# An antibody Fv against a Clostridia antibiotic biosynthesis monooxygenase

We began with an antibody Fv modelled against an antibiotic biosynthesis monooxygenase from Clostridia.

Starting design: VH: EVQLVESGAEVKKPGSSVKVSCKASGDIIRNLVLSWVRQAPGQGLEWMGGILVLIDAKNYAQKFQGRVTITADESTSTAYMELSSLRSEDTAVYYCARIDLLNGGINIFALGLDVWGQGTTVTVSS VL: QSALTQPASVSGSLGQSVTISCTGSSSDVPYINFVSWYQQHPGKAPNLMIYDTARQSGVSNRFSGSKSGNTASLTISGLQAEDEADYYCSSSAGKEGGVFGGGTKLTVL

Target: MIKIVAKNYVKADKVNDYIELAKKLVKATNDKDAGCLHYQLYQDATDPQVLTFLEEWESDEHLKQHMEAEHFKEMVPALSEFQEKPGELNIYQVVK

With each chain numbered sequentially, heavy-chain CDR-H2 lay along the target helix bearing D60, K64 and M67, and CDR-H3 reached target strand residue L89. The light chain covered target S80 to P86, while light-chain K95 formed salt bridges with target E70 and E74.

Every structure and outcome here came from a computer prediction, with no assay behind it.

## The heavy-chain loops

Step 1 was heavy-chain G104S, and predicted affinity increased, making this the incumbent, our best design so far. The glycine had grazed target G87, and the serine grazed L89. Heavy-chain I106 traded target M67 and L89 for V76. These contacts did not readily explain the gain.

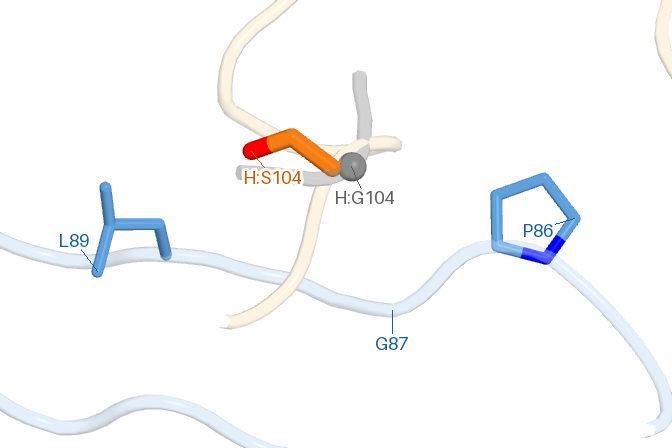
Heavy-chain G104S near target P86, G87 and L89, with the old side chain gray, the new one orange and target residues blue. The close-ups each come from a single predicted structure, whose polar contacts are dashed; only those that persist from model to model count as bonds in the text.

In step 2, heavy-chain A57G, modelled recognition was poorer than the incumbent's. Alanine had rested against target K64 and M67, whereas glycine only brushed K64, and heavy-chain K58 lost its backbone hydrogen bond to target E68. Removing the methyl group probably cost packing and loosened the loop.

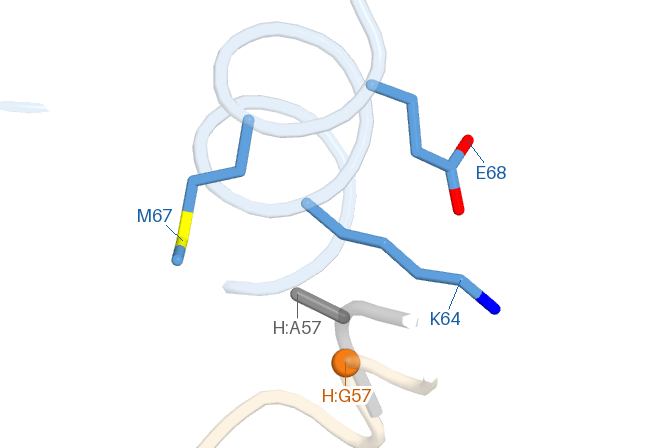
Heavy-chain A57G beside target K64, M67 and E68.

Step 3 assessed heavy-chain A57L+L102K, which outperformed the incumbent in the prediction and replaced it. Leucine 57 kept target K64 and M67 and reached E68 too, while position 102 only skimmed target E88 to N90 before and after. Fuller packing against the helix was a plausible reason, though neither substitution was tested alone.

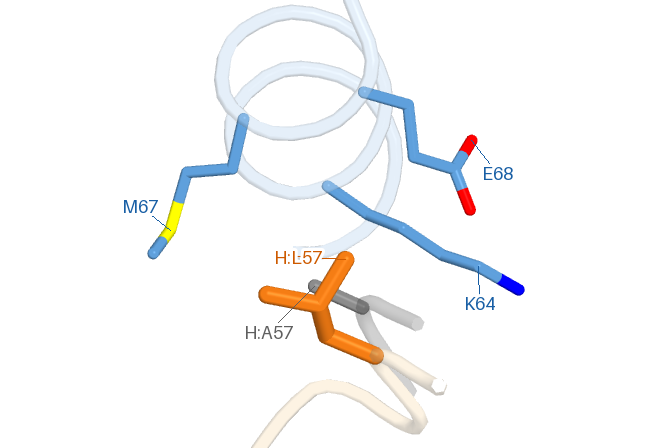
Heavy-chain A57L beside target K64, M67 and E68.

I'd call step 4, heavy-chain I55K+L57H, a big loser for predicted binding. Isoleucine 55 had nestled against target D60, L63 and K64, and leucine 57 against K64, M67 and E68. The variant could not be placed reliably, so blaming lost hydrophobic packing remained an inference.

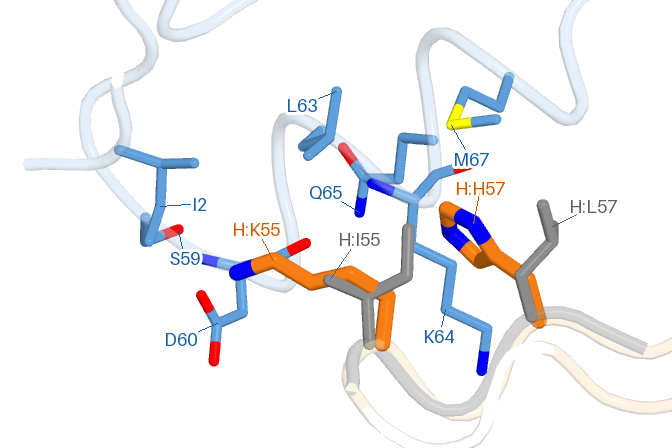
Heavy-chain I55K+L57H laid onto the earlier design's pose, near target D60, L63, K64 and M67.

## The light chain and the target strand

When step 5 introduced light-chain F34H, computed binding was poorer. Phenylalanine had spanned target S80, Q83, K85 and P86, but histidine retained only S80, and light-chain D52 left target P86. The smaller, more polar ring apparently covered this patch less well, and a new backbone hydrogen bond between heavy-chain G105 and target G87 did not compensate.

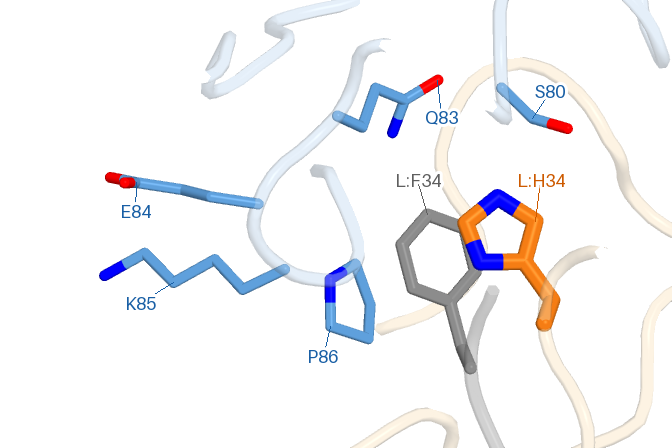
Light-chain F34H with target S80, Q83, K85 and P86.

With light-chain A54T, step 6, the binder was expected to bind about as strongly, and the incumbent stayed. Neither residue held a lasting contact with the target, which probably explained the indifference, although some packing elsewhere dropped away.

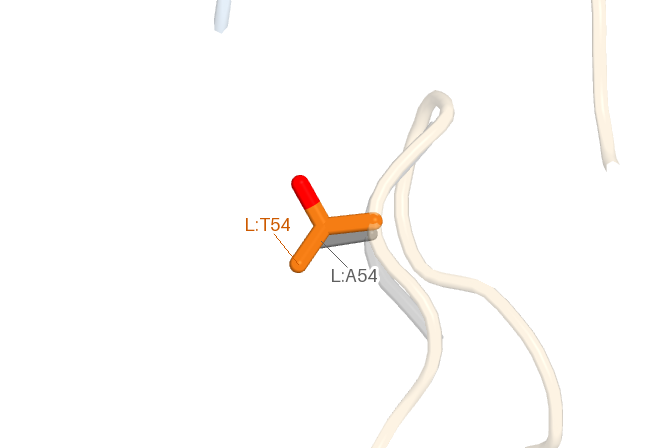
Light-chain A54T, with no target residue near enough to draw.

Step 7 combined heavy-chain L101R + light-chain P30N, and predicted affinity stayed about level, so neither was kept. Arginine leaned on target I91 as leucine had, presumably through its hydrocarbon stem. The proline had touched target P77, while asparagine merely grazed E81.

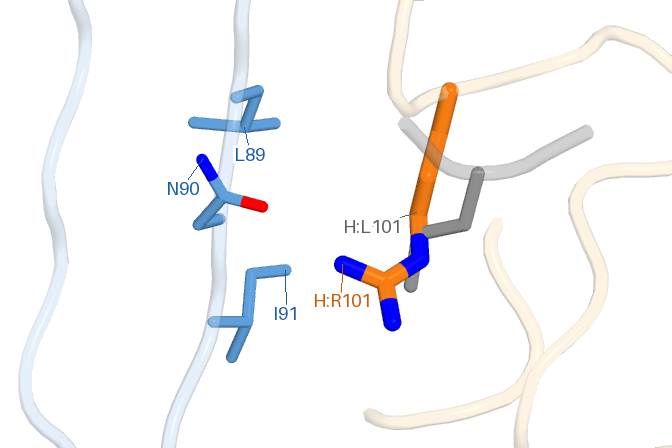
Heavy-chain L101R beside target L89, N90 and I91.

## CDR-H2 and the target helix

In step 8, heavy-chain L54H+D56G, modelled recognition was far poorer than the incumbent's. Leucine 54 had covered target I91, but histidine only skimmed D60 and Q93. Glycine gave up both the aspartate's salt bridge and its backbone hydrogen bond to target K64. A hydrophobic contact and a charge pair vanished together, so I could not divide the blame.

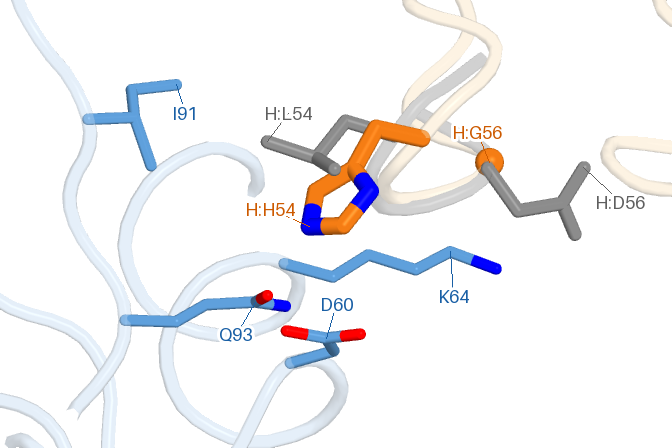
Heavy-chain L54H+D56G with target D60, K64, I91 and Q93.

Step 9 assessed heavy-chain I55Y, which was predicted to underperform the incumbent by a wide margin. No trustworthy pose emerged to show new contacts. Perhaps the space isoleucine filled beside target D60, L63 and K64 could not accept a long, rigid ring.

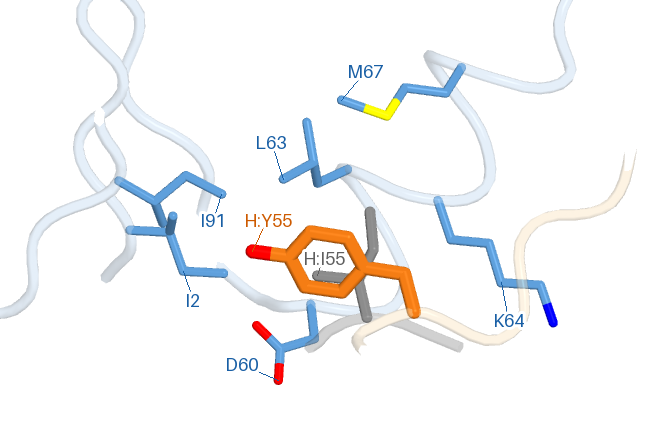
Heavy-chain I55Y with target D60, L63, K64 and M67.

## The heavy chain across strand and helix

I'd call step 10, heavy-chain R30N+L101M, roughly neutral for predicted binding, and it was not carried forward. Position 30 lost a marginal touch on target Q93, while methionine preserved leucine's contact with target I91, as one might expect from a similarly oily side chain.

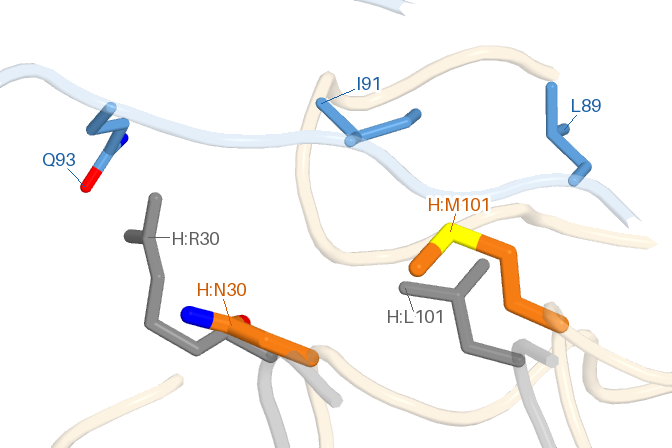
Heavy-chain R30N+L101M with target L89, I91 and Q93.

When step 11 introduced heavy-chain L101K+K102L, computed binding was better, giving us a new incumbent. Lysine 101 let go of target I91. Position 102, previously only a glancing contact, now packed against target L89 and I91 and made a backbone-to-backbone hydrogen bond with L89. Heavy-chain N103 bonded to the backbone of target G87, and heavy-chain S104 reached target A6 and the backbone of K7.

The loop seemed to have settled against the strand. Leucine had occupied 102 in earlier designs without such close contact, so I would credit the pair of substitutions.

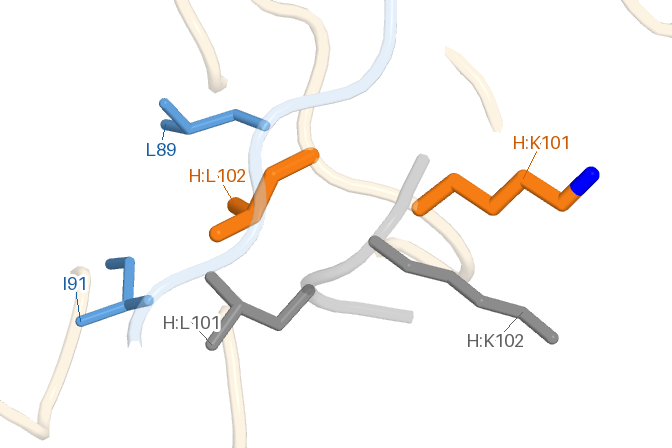
Heavy-chain L101K+K102L near target L89 and I91, with the old binder laid onto the new pose.

With heavy-chain I55R + light-chain Y31M, step 12, the binder was expected to bind far less strongly. Arginine gained a salt bridge to target D60 and a hydrogen bond to Q93, but left L63 and K64. Methionine lost the tyrosine's contact with target P77. Heavy-chain R30 also lost its own bridge to target D60, and heavy-chain L54 left target I91. The new polar contacts apparently came at the expense of existing ones.

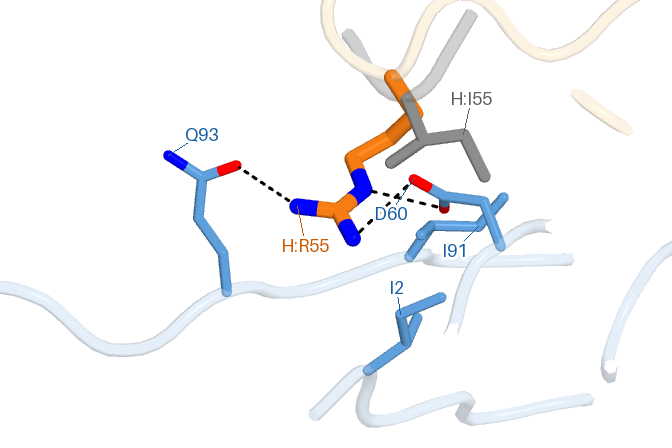
Heavy-chain I55R near target I2, D60, I91 and Q93, with the old binder laid onto the new pose.

Step 13 was heavy-chain L102G+S104T, and predicted affinity decreased. Glycine lost leucine's hold on target L89 and I91. Serine had hydrogen-bonded to target N8 and the backbones of K7 and E88, whereas threonine only brushed G87 to L89. Either glycine's flexibility and missing side chain or threonine's extra methyl could have unseated the loop.

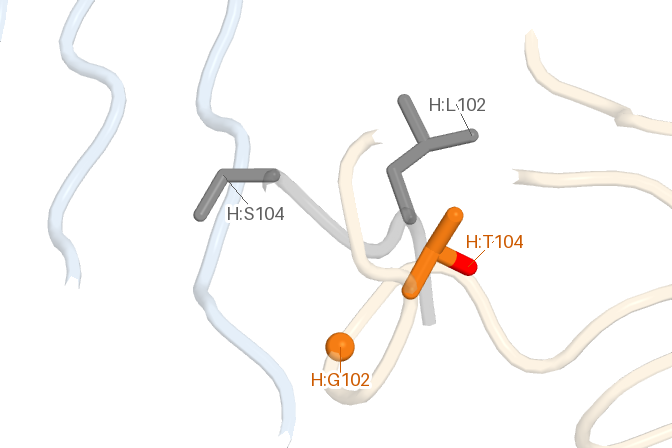
Heavy-chain L102G+S104T, with the old binder laid onto the new pose and no target residue near enough to draw.

In step 14, heavy-chain I55F+N103W, modelled recognition was much poorer than the incumbent's. Phenylalanine kept target D60 and L63 but exchanged K64 for I91, which heavy-chain L54 no longer touched. Tryptophan lay against target P86 without the asparagine's bond to G87, and heavy-chain S104 lost its bonds to the target backbone. Added bulk may have disturbed either loop.

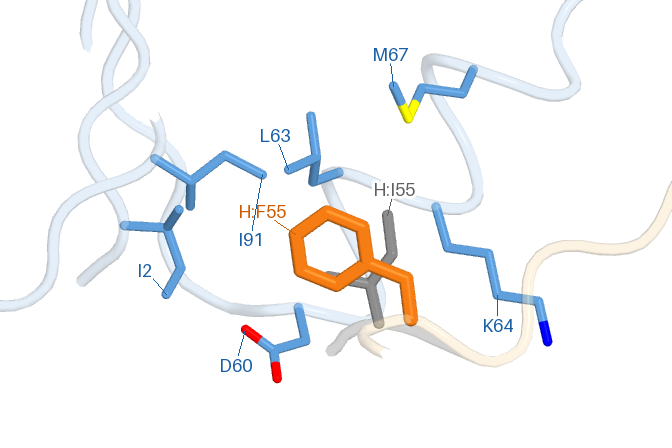
Heavy-chain I55F with target D60, L63, K64 and I91.

Step 15 assessed heavy-chain L102H + light-chain Q56A, which underperformed the incumbent in the prediction. Histidine only grazed target G87 to L89, losing leucine's packing and backbone bond, and heavy-chain N103 let go of target G87. Light-chain position 56 had no stable target contact either way, so histidine was the likelier cause, though it was not isolated.

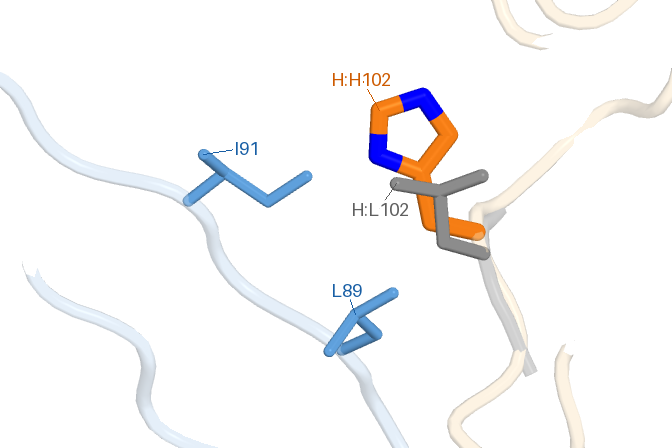
Heavy-chain L102H beside target L89 and I91.

## The whole interface

The best design came from step 11 and differed from the start by heavy-chain A57L+L101K+G104S, with position 102 back at leucine. It ranked far above the start, and its interface was predicted with confidence.

Final design: VH: EVQLVESGAEVKKPGSSVKVSCKASGDIIRNLVLSWVRQAPGQGLEWMGGILVLIDLKNYAQKFQGRVTITADESTSTAYMELSSLRSEDTAVYYCARIDKLNSGINIFALGLDVWGQGTTVTVSS VL: QSALTQPASVSGSLGQSVTISCTGSSSDVPYINFVSWYQQHPGKAPNLMIYDTARQSGVSNRFSGSKSGNTASLTISGLQAEDEADYYCSSSAGKEGGVFGGGTKLTVL

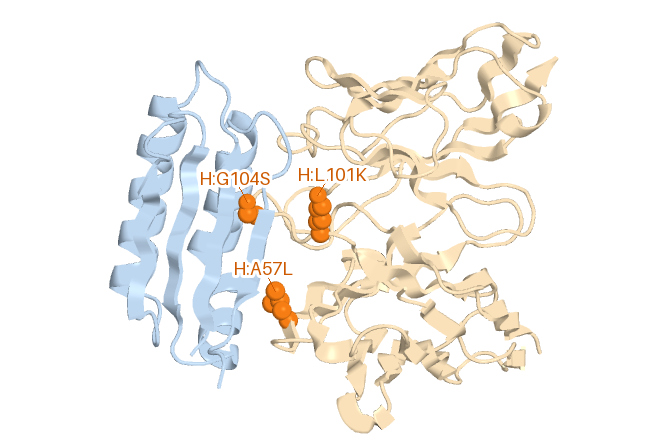
The final complex, with the target pale blue, the binder pale orange and side chains that differ from the start as orange spheres.

So what did this target want? Along its helix, the predictions favored aliphatic side chains at heavy-chain I55 and L57, with acidic D56 between them facing target K64. Along its strand, they favored heavy-chain L54 and L102 on target I91, with lysine at heavy-chain 101 and the small polar heavy-chain N103 and S104 bonding to the target backbone. Over target Q83 to P86, they preferred light-chain F34 to histidine.

Above all, the predictions argued against aromatic or positively charged replacements for heavy-chain I55: every such variant fared far worse, although only tyrosine was tested alone. They also disfavored glycine at heavy-chain 57, and combinations that removed the salt bridge to target K64 or loosened CDR-H3's hold on the strand.